# Redesigning a minibinder against a phage protein

Target phage protein: MFISSGSGLIRVEFKNDIFLIQGDDIIKMSYDEIKKICHTLESRGKVNAVIDIGDLWVTLYEVSEGFNIEDENNILAIDKRTDLLDVLKAYEQSNGGRKAVLIYQKPHSCGTASIISNIEGEADTYMCVLKAGGDRHPDFVSIRQNGEEISLSKSEAEAMIKYLTTVTPSMKG

Starting minibinder: MLSPSEQERRARHRAIYEAEAAFLQRWMAELRARIASLERQLERRPNNRKLQVQLARAMNDYDLAEKKYQRVQRKLAELG

Structure prediction before any mutation:
Amino acid sequence: MFISSGSGLIRVEFKNDIFLIQGDDIIKMSYDEIKKICHTLESRGKVNAVIDIGDLWVTLYEVSEGFNIEDENNILAIDKRTDLLDVLKAYEQSNGGRKAVLIYQKPHSCGTASIISNIEGEADTYMCVLKAGGDRHPDFVSIRQNGEEISLSKSEAEAMIKYLTTVTPSMKG
Amino acid sequence: MLSPSEQERRARHRAIYEAEAAFLQRWMAELRARIASLERQLERRPNNRKLQVQLARAMNDYDLAEKKYQRVQRKLAELG
């Protein structure tokens, strides 16, 4: 399988993990990492962003369908977000069509995100912290689902933890 | 002496990193201006939650952009 990179090609190989190969550049992605990246690509419009996912960095450009993926020693430019979505689909088909495990992180442009639900419908729920830096302004927790966002102060996030702990044991699955 | 394939790889990396550096410089300048504007608005409306959230997002984005910019500059230096 090949995907476009400017005037060149990136070769895709499936060997337990996903490998993107262009000349001497090799970027390895676990199934969890490519799912997190693809979810971010699907859930965001064209925005400028830098996203840190494990040992990978992703750079998104507001004016482009293209994006960059980088690890410690390698960097690849990918022409279209749909190219990586197609790689994920091909990997899932070649890897026996295995159902997604319900426990994974979905990062956002604001750093590491946690808590994932496999909700019937179009989009997963994910959260991240927004750090204001310094000590003059508060931080917030961002919760996103289906393109909508709510933001919680620290005290609201603490209250939500208490409430969810109380009610989840009685919820139907 | 570098092989032709390594010369091509380094040139490809340099082109990508130079584009990222230029983008990150412009984006960081944009974020800095937005942060300054949001801070001025918050001086007038210190308890405005929407402004507080927007500022936190802009400052977080700036931190990520700055860290990436520092990495890009290190990578460009390694390429010569």

Nothing here is measured: every structure and every effect on binding is a model's prediction.

## Round 1: R34E, Q52L, M59K

The binder's Gln52 rests on the target's Pro138 and Phe140, and Met59 on Ala132 and Gly133; Arg34 has no lasting contact. Against the starting design, these replacements are predicted to leave binding about the same, and are not kept. Leu52 retains both partners, while Lys59 hydrogen-bonds to the target's Ala132 backbone.

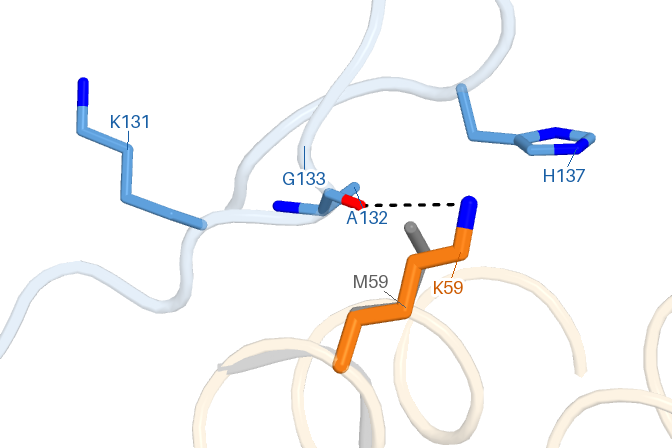
M59K beside the target's Ala132 and Gly133, with the old side chain gray, the new one orange and target residues blue. These views use one predicted model apiece and draw its polar contacts as dashes; the text goes by what most predictions agree on, which may be fewer bonds.

## Round 2: R12A, L42I, A56M

The binder's Arg12 hydrogen-bonds to the target's Gln22 and forms a salt bridge with Asp25. Leu42 grazes the target's His137, and Ala56 sits against Leu130 and Ala132. With these replacements, predicted binding gets far worse, and the starting design stays. No reliable pose emerges; the lost charge or methionine's bulk could be responsible.

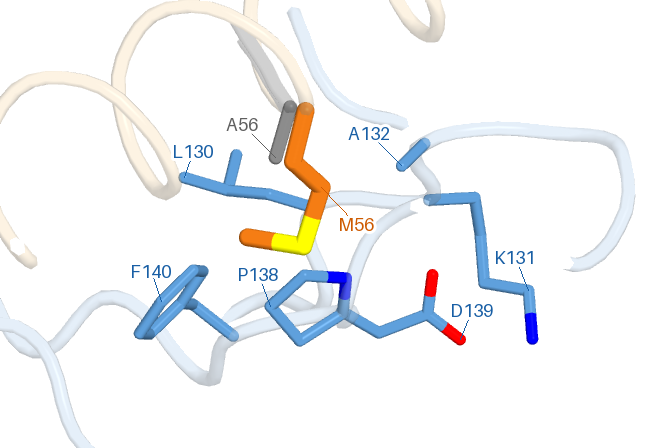
A56M, overlaid on the earlier pose, near the target's Leu130 and Ala132.

## Round 3: R57F, K68R, G80S

The binder's Arg57 touches the target's Leu130 and pairs with Glu149, but lies near the like-charged Arg144. Lys68 meets the target's Val50, Thr59 and Glu70; Gly80 is free. The predicted verdict is stabilizing for binding, and this becomes the working design. Phe57 lies against the target's Leu130 and Glu149 without charge repulsion, while Arg68 trades Thr59 for Trp57. Either could help.

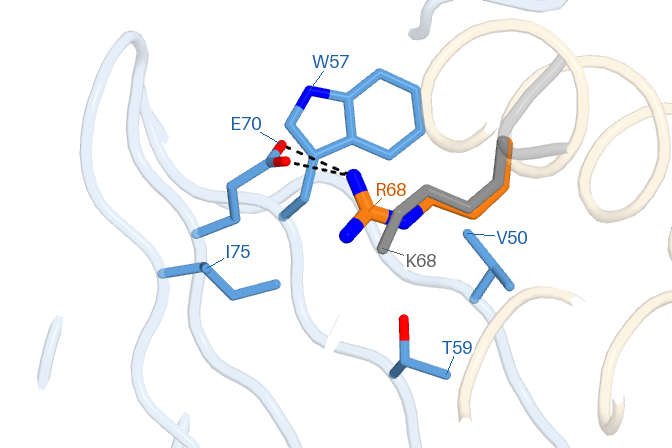
K68R among the target's Val50, Trp57, Thr59 and Glu70.

## Round 4: L24N, L42I, F57I

The binder's Leu24 and Leu42 only brush the target's Val50 and His137, while Phe57 contacts Leu130 and Glu149. The variant is predicted to underperform the working design badly, and is dropped. Ile57 keeps only the target's Leu130, and the binder's Glu20 loses its hydrogen bond to the target's Thr59. Polar Asn24 may also unsettle packing between the binder's helices.

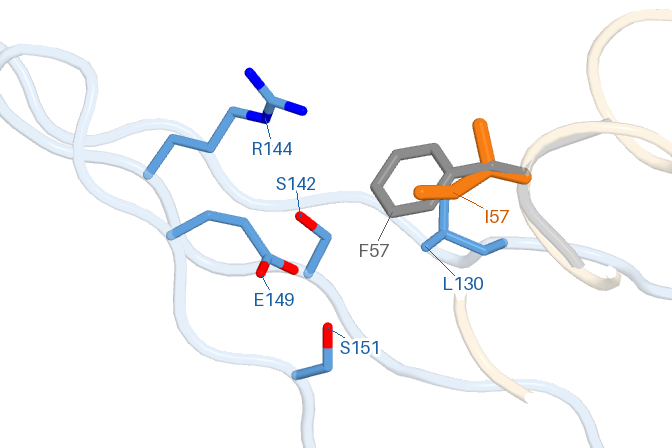
F57I near the target's Leu130 and Glu149.

## Round 5: W27Y, S37D, F57R

The binder's Trp27 covers the target's Asn48 and Ala49, Phe57 meets Leu130 and Glu149, and Ser37 has no steady partner. Against the working design, these replacements are predicted to give a poorer binder, so none stays. The smaller Tyr27 loses the target's Ala49, and Arg57 restores both the Glu149 salt bridge and the possible repulsion from Arg144.

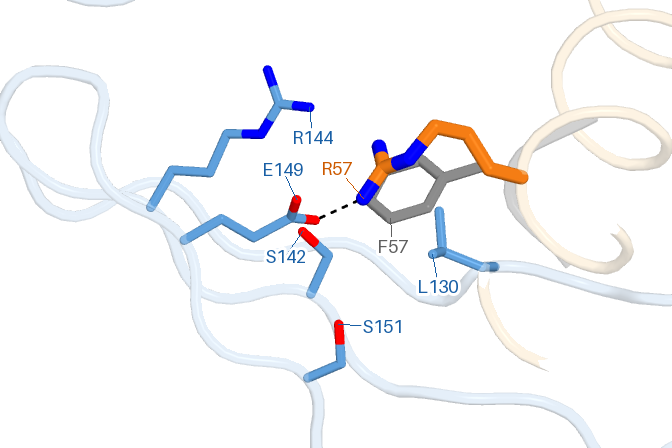
F57R near the target's Leu130, Arg144 and Glu149.

## Round 6: E39Q, L64V, R71T

The binder's Glu39 skims the target's Arg136 and His137, and Leu64 touches Cys110. Arg71 lies on the target's Trp57, pairs with Glu70 and hydrogen-bonds to the Glu72 backbone. Here, modelled binding gets much worse, and the variant is discarded. Val64 gains neighbors, but Thr71 holds nothing, probably lacking the reach and charge this acidic patch needs.

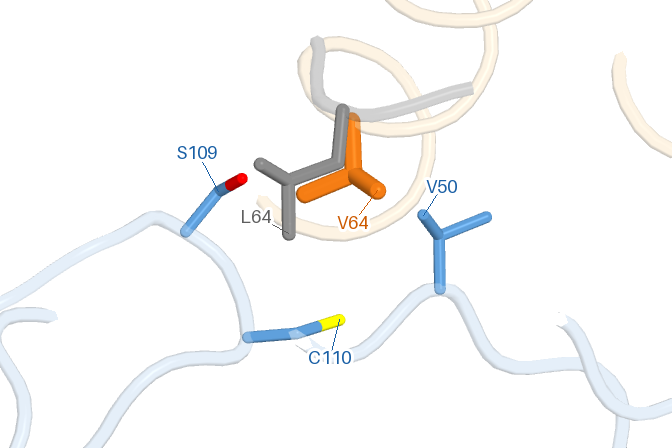
L64V beside the target's Val50, Ser109 and Cys110.

## Round 7: R9L, H13F, L55I

The binder's Arg9 pairs with the target's Asp25 and hydrogen-bonds to Asn73 and Asn74. His13 also bonds to that aspartate, while Leu55 touches the target's His137. The computed verdict is strongly destabilizing for binding, so the working design stands. No dependable pose is found, plausibly because neither leucine nor phenylalanine offers the aspartate a polar partner.

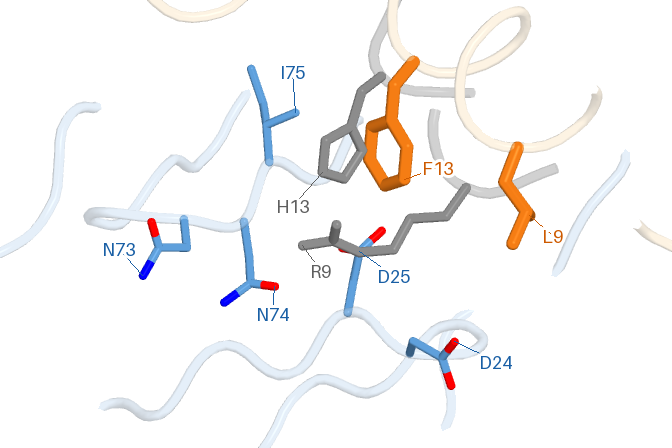
H13F and R9L, overlaid on the earlier pose, around the target's Asp25, Asn74 and Ile75.

## Round 8: E20G, F23Y, F57I

The binder's Glu20 hydrogen-bonds to the target's Thr59 and Asn68. Phe23 rests on the target's Asn48, Thr59 and Tyr61, and Phe57 on Leu130 and Glu149. The variant is expected to underperform the working design, and is set aside. Gly20 forfeits both bonds and may weaken the helix, Tyr23 shifts to the target's Tyr61 and Val63, and Ile57 retains only Leu130.

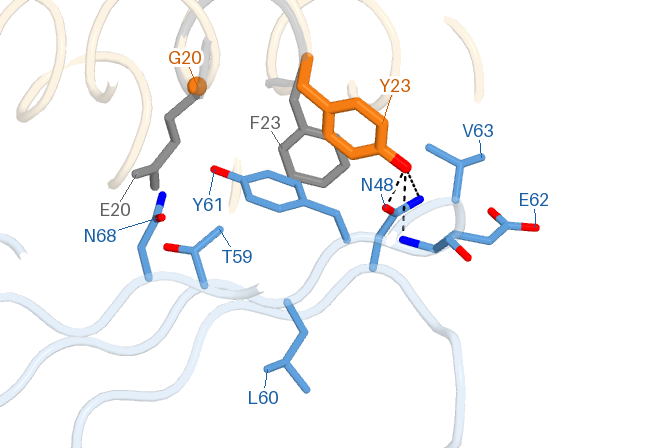
F23Y and E20G near the target's Thr59, Tyr61 and Asn68.

## Round 9: F23Y

The binder's Phe23, lying on the target's Asn48, Thr59 and Tyr61, gains a hydroxyl. This replacement alone is predicted to make a poorer binder and is not adopted. Tyr23 again trades the target's Asn48 and Thr59 for Val63, suggesting that the hydroxyl fits poorly in the original site.

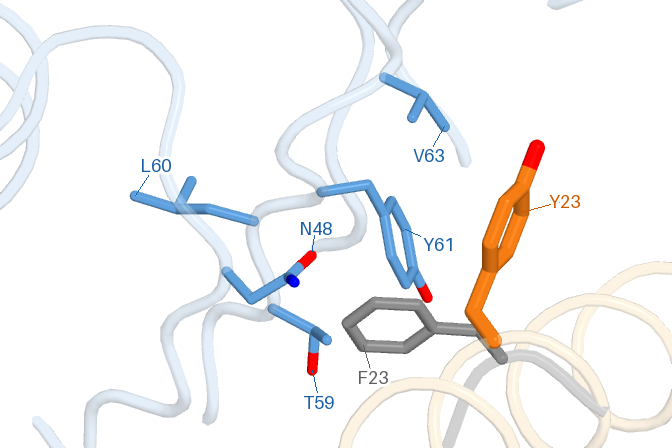
F23Y among the target's Asn48, Thr59, Tyr61 and Val63.

## Round 10: Q52A

The binder's Gln52 leans on the target's Pro138 and Phe140. With alanine there, predicted binding gets better, and the replacement joins the working design. Ala52 has no steady contact, but the binder's Asp61 gains a salt bridge to the target's Arg44. The smaller residue may let the helix settle differently; its own contacts do not explain the gain.

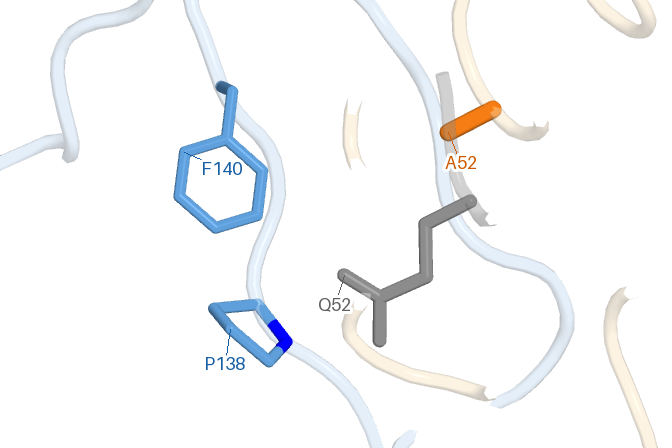
Q52A beside the target's Pro138 and Phe140.

## Round 11: R9L, E30K, A52Y

The binder's Arg9 grips the target's Asp25, Asn73 and Asn74, Glu30 grazes Asn48, and Ala52 is free. The predicted verdict is severely destabilizing for binding, and nothing carries forward. No trustworthy pose remains. Arg9's removal is again a suspect, though bulky Tyr52 or the charge reversal could contribute.

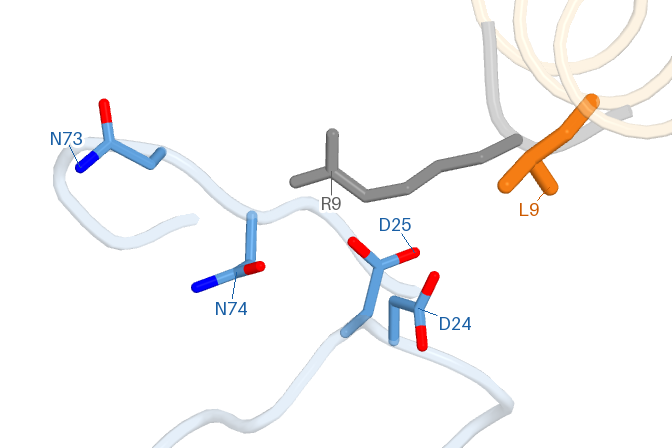
R9L, overlaid on the earlier pose, near the target's Asp25, Asn73 and Asn74.

## Round 12: R12K, A19P, F57I

The binder's Arg12 touches the target's Gln22 and pairs with Asp25. Ala19 has no steady partner, and Phe57 now merely brushes the target's Arg144. The variant is predicted to outperform the working design, and replaces it. Lys12 preserves the salt bridge, hydrogen-bonds to the target's Gln22 and reaches Ser7, while Ile57 meets Leu130. These contacts may offset Pro19, since proline usually strains a helix. F57I also appeared in two poorer variants, so its own effect is unclear.

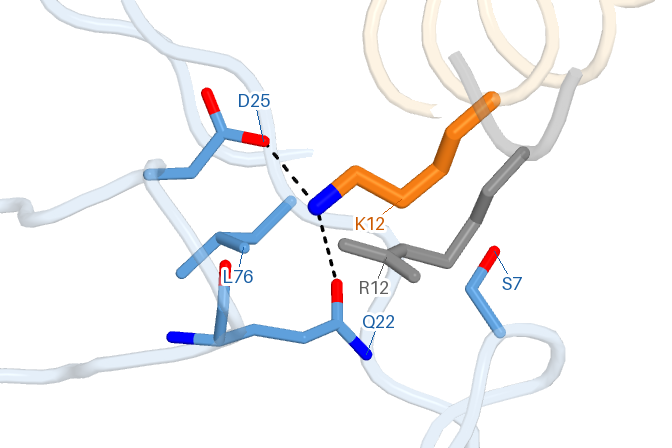
R12K with the target's Ser7, Gln22 and Asp25.

## Round 13: E20D, F23L, R71W

The binder's Glu20 bonds to the target's Thr59 and Asn68, and Phe23 contacts Asn48, Thr59 and Tyr61. Arg71 engages the target's Trp57, Glu70, Asp71 and Glu72. These replacements are predicted to leave a far poorer binder, and are rejected. Asp20 and Leu23 both lose the target's Thr59. Trp71 still hydrogen-bonds to the target's Glu70 but lacks the salt bridge, a likely cost.

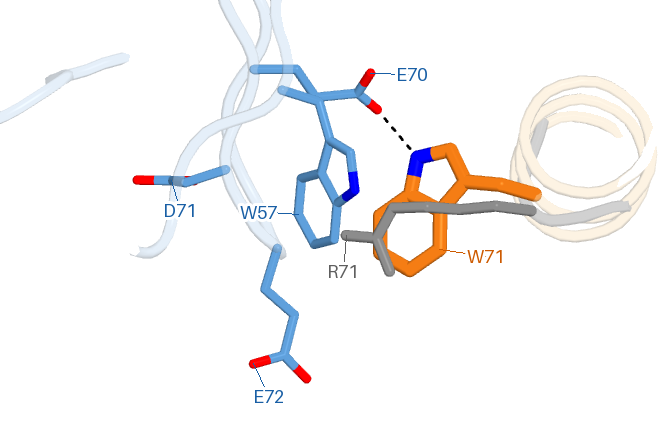
R71W near the target's Trp57, Glu70 and Glu72.

## Round 14: F23M, N60K, R68K

The binder's Phe23 sits on the target's Asn48, Thr59 and Tyr61, Asn60 meets Leu130 and Lys131, and Arg68 touches Val50, Trp57 and Glu70. With this set, computed binding gets better, giving a new working design. Flexible Met23 keeps the target's Asn48 and Tyr61, while Lys60 disengages. Lys68 retains its salt bridge and regains a hydrogen bond to the target's Thr59, which may help, though no replacement is isolated.

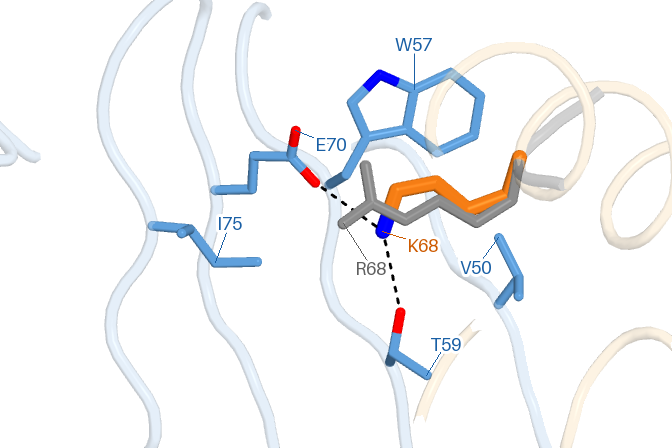
R68K among the target's Val50, Trp57, Thr59 and Glu70.

## Round 15: R9N, A65T, R71K

The binder's Arg9 holds the target's Asp25, Asn73 and Asn74, Ala65 skims Val50, and Arg71 spans Trp57 and Glu70 through Glu72. The modelled verdict is heavily destabilizing for binding, so the working design stays. No credible pose appears. Asparagine lacks arginine's charge and reach, and lysine its branched hydrogen-bonding tip; either loss could matter.

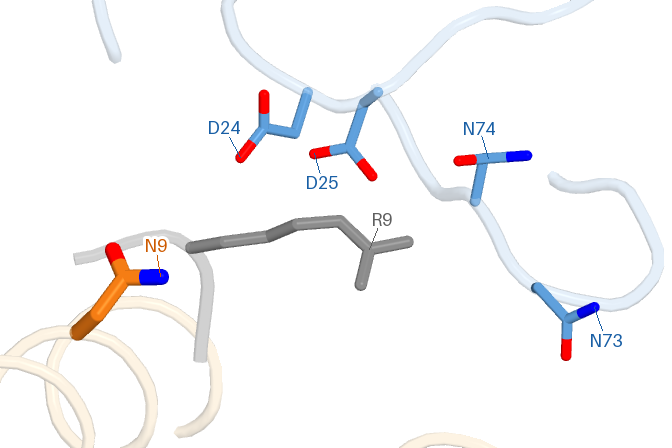
R9N, overlaid on the earlier pose, near the target's Asp25, Asn73 and Asn74.

## What the predictions favor

The best design comes from round 14 and is predicted to bind far better than the start, with a confidently modelled interface. It carries R12K, A19P, F23M, Q52A, R57I, N60K and G80S.

Final sequence: MLSPSEQERRAKHRAIYEPEAAMLQRWMAELRARIASLERQLERRPNNRKLAVQLAIAMKDYDLAEKKYQRVQRKLAELS

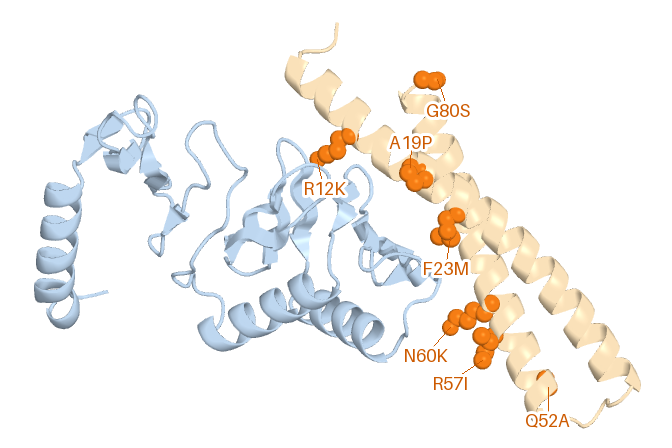
The final complex, with the target pale blue, the binder pale orange and changed side chains as orange spheres.

The predictions favor long, positive side chains facing the target's Asp25 and Glu70: binder Arg9 and Lys12 at the first, Lys68 and Arg71 at the second. Positions 12 and 68 accept either lysine or arginine. Every variant replacing Arg9 or Arg71 fares far worse, although always alongside other replacements.

Between these anchors, the binder's His13, Tyr17 and Glu20 supply hydrogen bonds, while Ile16, Met23, Trp27 and Leu64 provide packing. Alanine is favored at position 52, and contacts with the target's Leu130 to Phe140 stretch appear dispensable. Avoid tyrosine at binder position 23, shortening Glu20, or leaving either acidic anchor without its charged partners.